# Reshaping a minibinder against a bacterial isochorismatase-like protein

The target was a bacterial isochorismatase-like domain-containing protein: MGRAAALGGGVSAAEPGALDVLQRERAVLIVVDLQEKLLPAIDGKERVLGSARLLIRAARELELPLVLTTQYEKGLGPAVPEVVAEAPDARPVDKVAFGCFGSEDFLARLGALPGRDQLLVAGIESHICVAQTVLGALGKGYRVHVAADAVGSRHAEDRELGLRRMERAGAVLSSTEMAVYELLGRSDGTAFKRLLPYLKDR

The starting design was a helical minibinder of 79 residues: SRATEEANDRALALSDLIVEASEAGRPAEARAYTEQFRRVAETGLVSTEVLQILYMYFSFYRPQDREAIEVLREVLARR

Co-folded model of the target and the binder:
């Protein structure tokens, strides 16, 4: 149905992910494992944290559902204070599976959000918990956007491999700013006005 | 079990103390906590799952804490 018939031969249908644009009423923000014991070892940790904080703030302003996860919180520490400060009412889903879709509690949390078929993903590590979550989501029929500036790994090469793997599987490689502007959709609203100072401080 | 829960809690607390002492530049304290950790881990009461998570944590996120890594490797090898 969505073929570009006017172009003739040589044009293939775009992958569904490549044409997907985040919609405020369909999106859920997933922030994976930004924990006190893990984040200090991450390459680009300041960028990852700053980007994730902006996404969480945007989710609050836009009334998007937010799911935070932790990997074995008792052993690997709670979510970092900066994330907790942006989302004080959030109750993280604690998991021992690396991919979030291997956690029954995560599935239940997500299942309680009808009509929310777009996942915007941030967190660590890009090539482990993030990648497994993104691949699991795609396998379940979700549309997935990855905020590339909001993901990280201990080694930059692993981040790059994770991003490539996720994109090849059908995820949209995005950024914090791309995602926020897609969710806003318009420049004439109260949400844009409230988010503008934070977007300028990037 | 209750004994396993208590052993798991003790192992996790000692792992935190090792890291705190190491970060504070107090290697003698870190070694002492590591020896206490070894004794708790050698009781056989700490669950394999907790030992595996701690081994991953130290190996990947705290490679400088080499004695703790070695204790965990040795204890897991006996499981």
């Amino acid at each position: 149905m969505g073929r570009a018939a006017a172009l003739g031969g040589g044009v293939s249908a775009a992958e569904p992910g490549a044409l997907d644009v985040l919609q405020r009423e369909r999106a859920v923000l997933i922030v994976v494992d930004l924990q006190e014991k893990l984040l200090p070892a991450i390459d680009g940790k300041e960028r990852v944290l700053g980007s994730a904080r902006l996404l969480i703030r945007a989710a609050r302003e836009l009334e998007l559902p937010l799911v935070l996860t932790t990997q074995y919180e008792k052993g690997l520490g709670p979510a970092v204070p900066e994330v907790v400060a942006e989302a004080p009412d959030a109750r993280p889903v604690d998991k021992v599976a690396f991919g979030c879709f291997g956690s029954e509690d995560f599935l239940a949390r997500l299942g309680a959000l009808p009509g929310r078929d777009q996942l915007l993903v941030a967190g660590i590590e890009s090539h482990i918990c993030v990648a497994q979550t993104v691949l699991g989501a795609l396998g379940k029929g979700y549309r997935v956007h990855v905020a590339a500036d909001a993901v990280g790994s201990r080694h930059a090469e692993d981040r790059e491999l994770g991003l490539r793997r996720m994109e090849r599987a059908g995820a949209v490689l995005s950024s914090t700013e791309m995602a926020v502007y897609e969710l806003l959709g318009r420049s004439d609203g109260t949400a844009f006005k409230r988010l503008l100072p934070y977007l300028k401080d990037r | 079990s209750r004994a396993t829960e208590e052993a798991n809690d003790r192992a996790l607390a000692l792992s935190d103390l090792i890291v705190e002492a190491s970060e504070a530049g107090r290697p003698a304290e870190a070694r002492a906590y590591t020896e206490q950790f070894r004794r708790v881990a050698e009781t056989g009461l700490v669950s394999t799952e907790v030992l595996q998570i701690l081994y991953m944590y130290f190996s990947f996120y705290r490679p400088q804490d080499r004695e703790a890594i070695e204790v965990l490797r040795e204890v897991l090898a006996r499981r």

All structures and binding changes described here came from computer predictions, not measurements.

In the starting model, two binder helices met a site that mixed charged and hydrophobic side chains. On the first helix, D9 and D16 formed salt bridges with target K74 and K37, respectively, while L12 rested against target K74. On the third, I53 touched target Y72 and L76, Y57 lay against target K37 and L76, and F60 met target R154. Binder Y61 contacted target L38 and R154 and hydrogen-bonded to target E125.

Each round applied replacements to the best design so far, called the working design.

## Round 1: L12N and V19F

With L12N and V19F in its first helix, the binder was predicted to bind better. N12 kept leucine's contact with target K74, and its amide added a hydrogen bond to target Y72. V19 had lacked a steady partner, whereas the larger F19 reached target E36, K37 and P40.

Elsewhere, binder S15 and Y57 gained hydrogen bonds to target K37, although binder F60 loosened from target R154. Either replacement could have driven the gain, and both entered the working design.

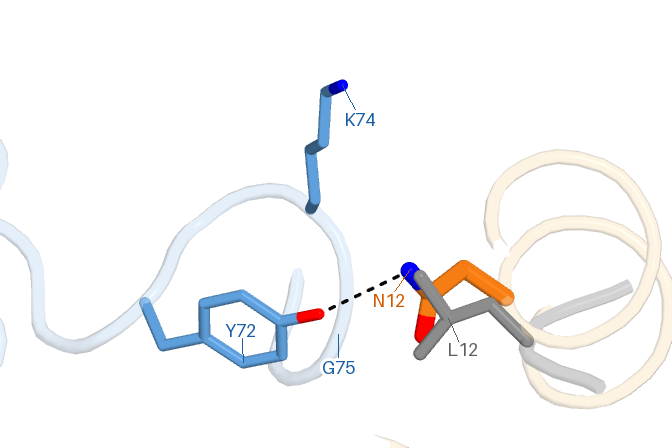
L12N beside target Y72, K74 and G75, with the old side chain in gray, the new one in orange and target residues in blue. Throughout, dashed lines are the polar contacts of just the one model drawn; a bond that most other predictions lack is treated as absent in the text.

## Round 2: N12F and F19E

Combining N12F with F19E made predicted binding much weaker. F12 lay against target Y72, K74 and G75 but could not make asparagine's hydrogen bond. E19 traded the ring's broad contact for a salt bridge with target K37, and binder S15 and Y57 lost their hydrogen bonds to that lysine. The new contacts apparently did not repay these losses, and the pair was dropped.

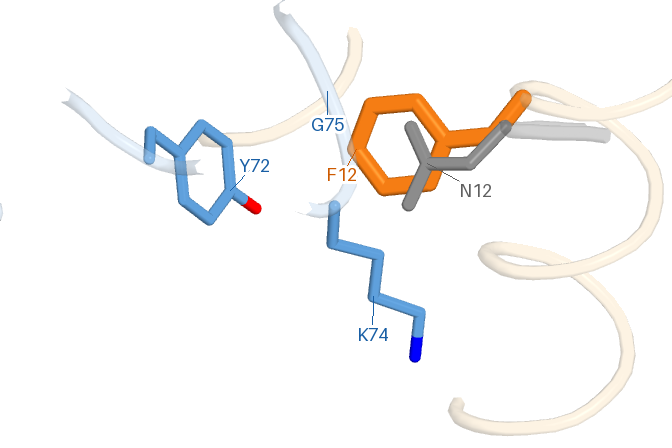
N12F with target Y72, K74 and G75.

## Round 3: N12D and F19E

Predicted affinity fell sharply with N12D and F19E. D12 preserved the hydrogen bond to target Y72, so that bond alone was not enough. E19 again paired with target K37 in place of the ring's packing, and the same hydrogen bonds from binder S15 and Y57 disappeared. The working design stayed as it was.

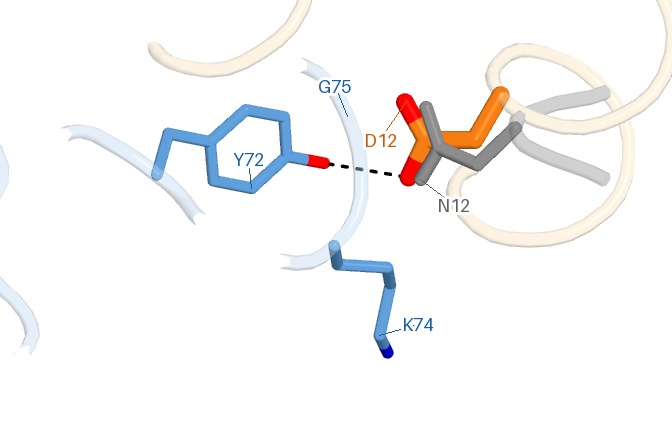
N12D next to target Y72, K74 and G75.

## Round 4: F19E and R66K

F19E together with R66K was predicted to bind worse and was set aside. Binder position 66, on the fourth helix, had no lasting target contact with either side chain. E19 repeated its exchange of packing for a salt bridge to target K37, with the same hydrogen bonds lost.

That made F19E the likelier cause. The milder decline than in rounds 2 and 3 also suggested that replacing N12 had carried its own cost.

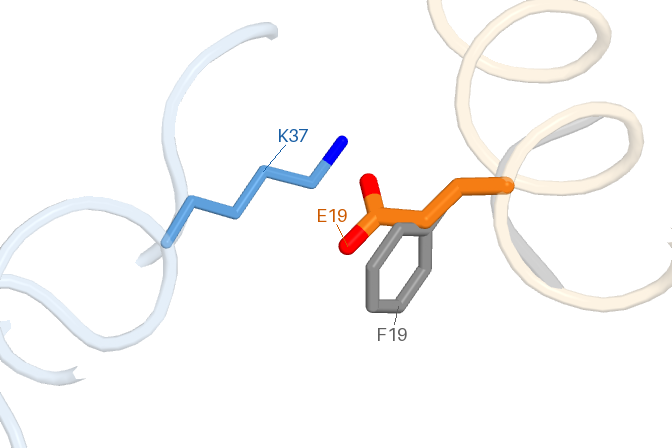
F19E near target K37, with the old binder overlaid on the new pose.

## Round 5: E20R

The single replacement E20R was predicted to be advantageous and joined the working design. Neither side chain at this first-helix position touched the target consistently, and binder D16 lost its salt bridge with target K37, so the contacts did not explain the gain. Reversing the charge may have altered longer-range electrostatics or the helix itself.

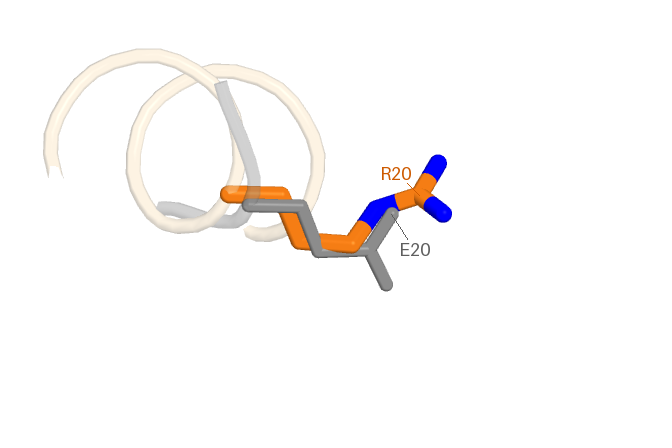
E20R, with no target residue close enough to draw.

## Round 6: S15D and F60L

The pair S15D and F60L was predicted to be very damaging and was not kept. On the first helix, serine's hydrogen bond to target K37 became a salt bridge from D15. On the third, L60 only grazed target R154, as F60 had.

The contacts offered no clear cause. A carboxylate is costlier to strip of water than a hydroxyl, which may have outweighed the charge pairing, but losing the ring could also have mattered.

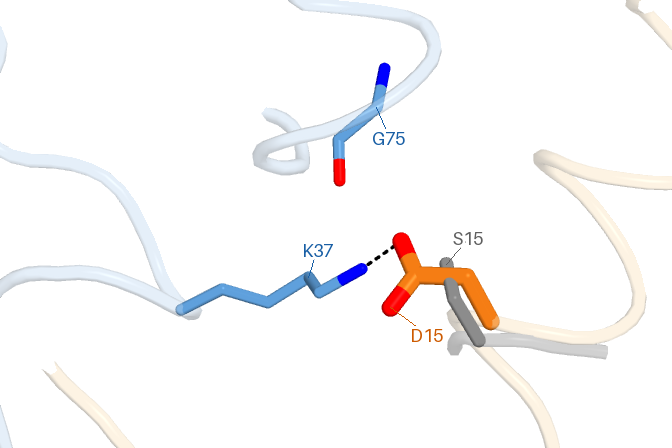
S15D with target K37 and G75.

## Round 7: E74R

Binder replacement E74R left predicted binding essentially unchanged and was not adopted. This fourth-helix position had no steady target contact before or after. Unlike in round 5, turning a glutamate into an arginine brought no benefit, which argued against a general reward for positive charge.

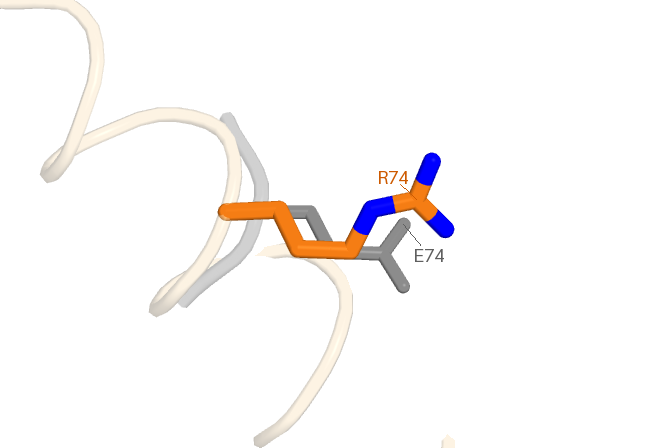
Binder E74R, with no target residue near enough to show.

## Round 8: S15D and M56W

Together, S15D and M56W were predicted to be tolerated, with about the same binding, so the working design stood. D15 again swapped a hydrogen bond for a salt bridge with target K37. On the third helix, where M56 had made no consistent contact, tryptophan's broad ring reached target L76 and F98. One reading was that this added hydrophobic packing offset a penalty from D15.

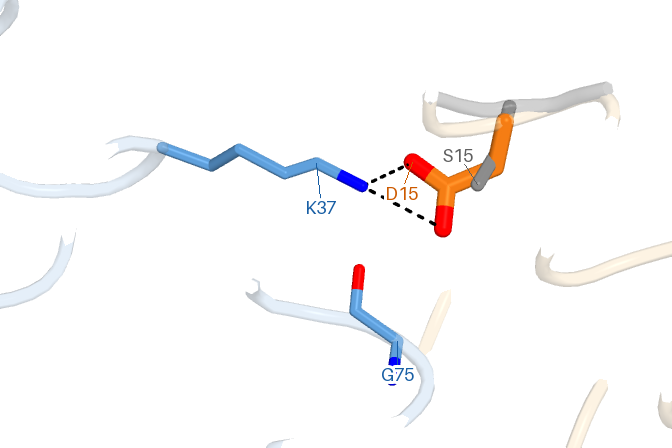
S15D beside target K37 and G75.

## Round 9: S15D and Y55L

When S15D came with Y55L, predicted affinity fell steeply, and both were discarded. D15 made the same salt bridge to target K37, while neither Y55 nor L55 on the third helix engaged the target. A second large decline cast suspicion on D15, though removing the tyrosine might also have disturbed the binder's own packing.

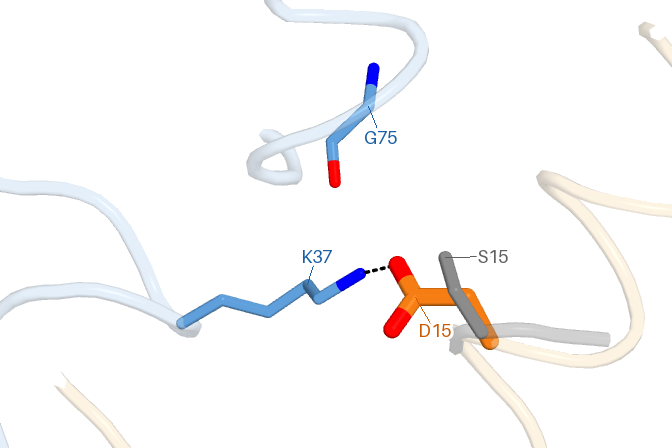
S15D near target K37 and G75.

## Round 10: N12D and S15N

The variant carrying N12D and S15N was predicted to bind worse and went no further. Like N12, D12 hydrogen-bonded to target Y72 and touched target K74 and G75. N15, however, only brushed target K37, where serine had made a hydrogen bond. That loss was a plausible cause, although the new charge at binder position 12 could not be ruled out.

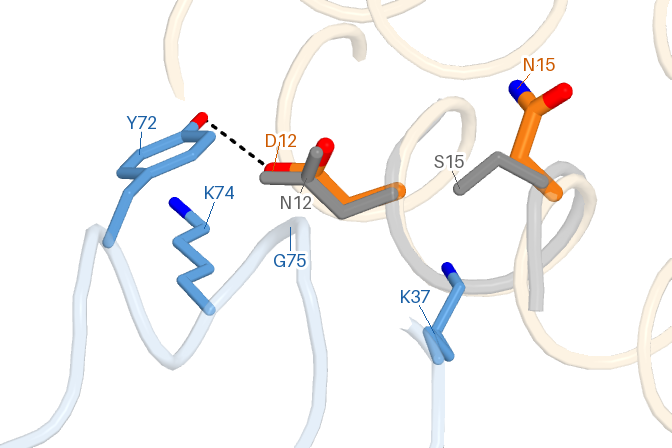
N12D and S15N with target K37, Y72, K74 and G75.

## Round 11: N12V and F19K

N12V plus F19K gave far weaker predicted binding and was rejected. The binder could not be placed reliably, leaving no new contacts to interpret. On chemical grounds, valine could not replace the hydrogen bond from N12 to target Y72, and lysine would bring a like charge toward target K37, where F19 had rested.

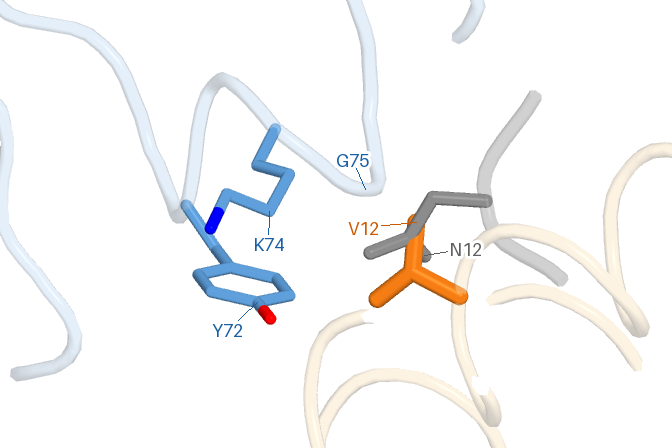
N12V with target Y72, K74 and G75.

## Round 12: E23K and M56W

Predicted affinity rose with E23K and M56W, and both passed into the working design. Position 23, on the first helix, only skimmed target P40 as either residue. W56 again reached target L76 and F98, which methionine had not engaged. Binder N12 also settled against target Y72, and binder F60 against target R154.

Covering that hydrophobic patch was the most visible explanation and agreed with round 8, but a contribution from K23 remained possible.

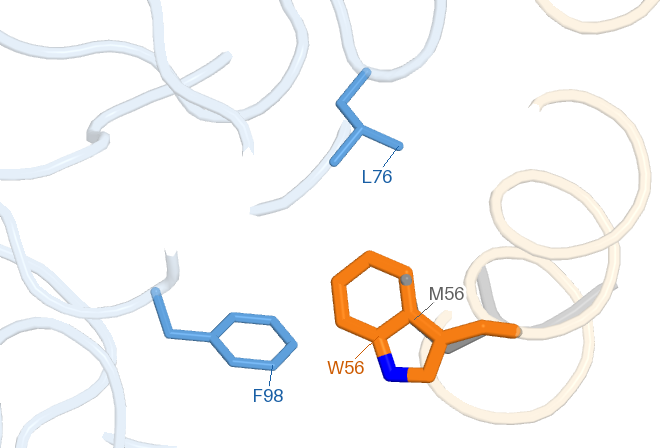
M56W with target L76 and F98.

## Round 13: F19V

Restoring the original valine through F19V weakened predicted binding, so F19 stayed. In the working design its ring lay against target K37, a contact the shorter valine lost. A new hydrogen bond from the backbone of binder F60 to target R154 apparently did not compensate. This round isolated position 19 and supported the value of phenylalanine's reach.

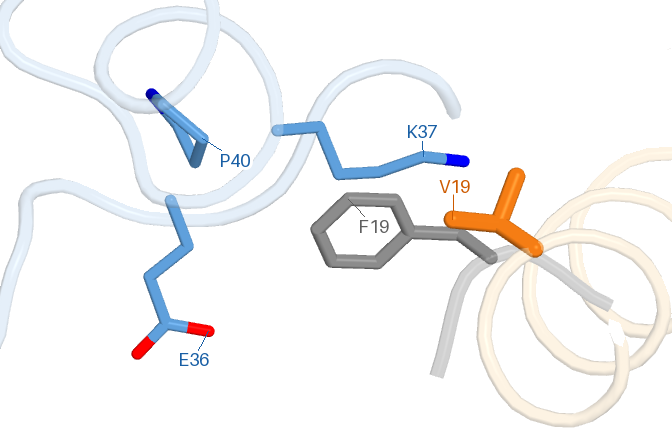
F19V beside target E36, K37 and P40.

## Round 14: I53P and Y61I

The third-helix replacements I53P and Y61I were predicted to be severely damaging, and neither was retained. P53 still touched target Y72, as isoleucine had, but proline tends to disrupt helices. I61 kept tyrosine's contacts with target L38 and R154 while losing target A41 and the hydrogen bond to target E125. Binder S15 also lost its bond to target K37. Helix distortion, the missing tyrosine or both could have been responsible.

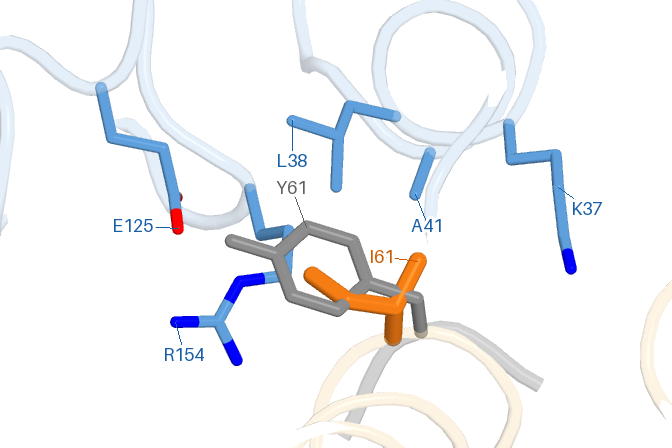
Y61I among target K37, L38, A41, E125 and R154.

## Round 15: S15Y and F19K

With S15Y and F19K, the binder was predicted to bind far worse, leaving the working design unchanged. No trustworthy arrangement of the complex emerged. Both old residues had engaged target K37, serine by a hydrogen bond and phenylalanine by packing, so crowding from tyrosine and repulsion from lysine were reasonable guesses.

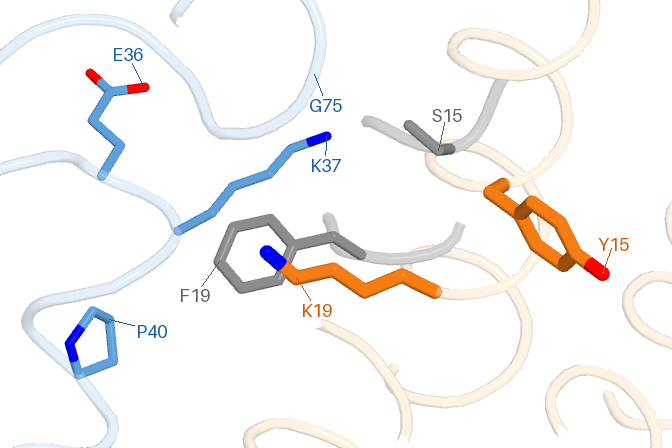
F19K and S15Y with target E36, K37, P40 and G75.

## Round 16: S15H and K23R

Predicted binding was much weaker after S15H and K23R, and the pair was dropped. H15 kept a hydrogen bond to target K37 and added one to the backbone of target G75. R23, like K23, scarcely met target P40. These contacts did not account for the decline, though histidine may have been an awkward fit in a space suited to serine.

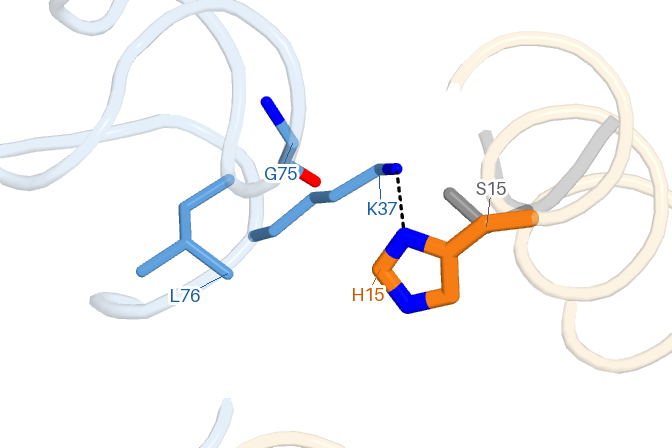
S15H near target K37, G75 and L76.

## Round 17: I53L and Y61E

I53L combined with Y61E caused a large fall in predicted affinity and was not carried forward. The binder's placement was too uncertain to assign contacts. Leucine was a modest change from the isoleucine that had touched target Y72. Glutamate seemed the greater risk, since it removed the ring lying against target L38, A41 and R154 and could repel target E125.

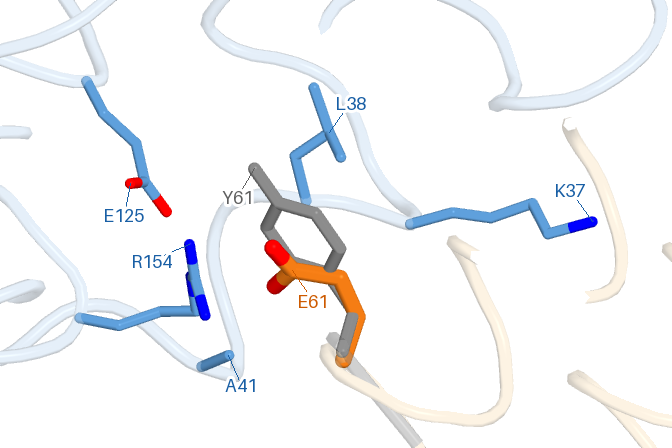
Y61E with target K37, L38, A41, E125 and R154.

## The final design

The best design came from round 12 and carried L12N, V19F, E20R, E23K and M56W. It was predicted to bind far better than the starting design, with a confidently modelled interface.

Its sequence was: SRATEEANDRANALSDLIFRASKAGRPAEARAYTEQFRRVAETGLVSTEVLQILYWYFSFYRPQDREAIEVLREVLARR

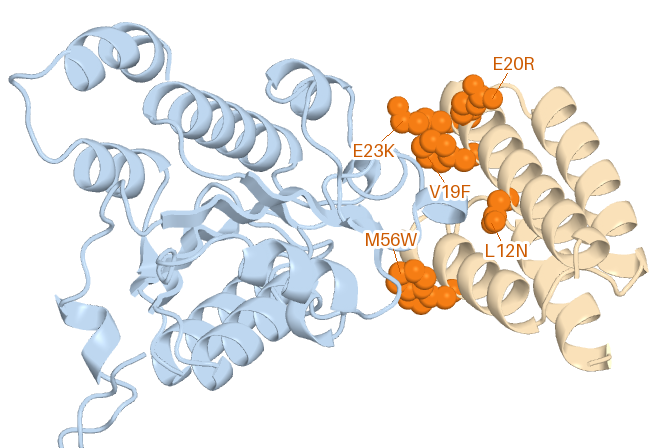
The final complex, with the target in pale blue, the binder in pale orange and side chains that differ from the start as orange spheres.

## What this target wants from a binder

On the binder's first helix, the predictions favored small, neutral hydrogen-bonding residues beside an aromatic one: N12 for target Y72, and S15 and F19 for target K37. Binder D9 supplied a salt bridge to target K74 but was never varied. Arginine was favored at binder position 20 despite having no steady contact.

On the third helix, the favored design used large hydrophobic side chains: I53 against target Y72, W56 against target L76 and F98, Y57 across target K37, L38 and L76, and F60 against target R154. Binder Y61 combined ring packing with a hydrogen bond to target E125. None of these was changed alone, so their individual shares remained uncertain.

The predictions disfavored shrinking binder F19, along with variants that put a charge there, replaced N12, or altered I53 and Y61 together. Larger or charged residues at binder position 15 never featured in an improvement. Even beside the target's lysines, no variant with an added acidic residue was predicted to bind better.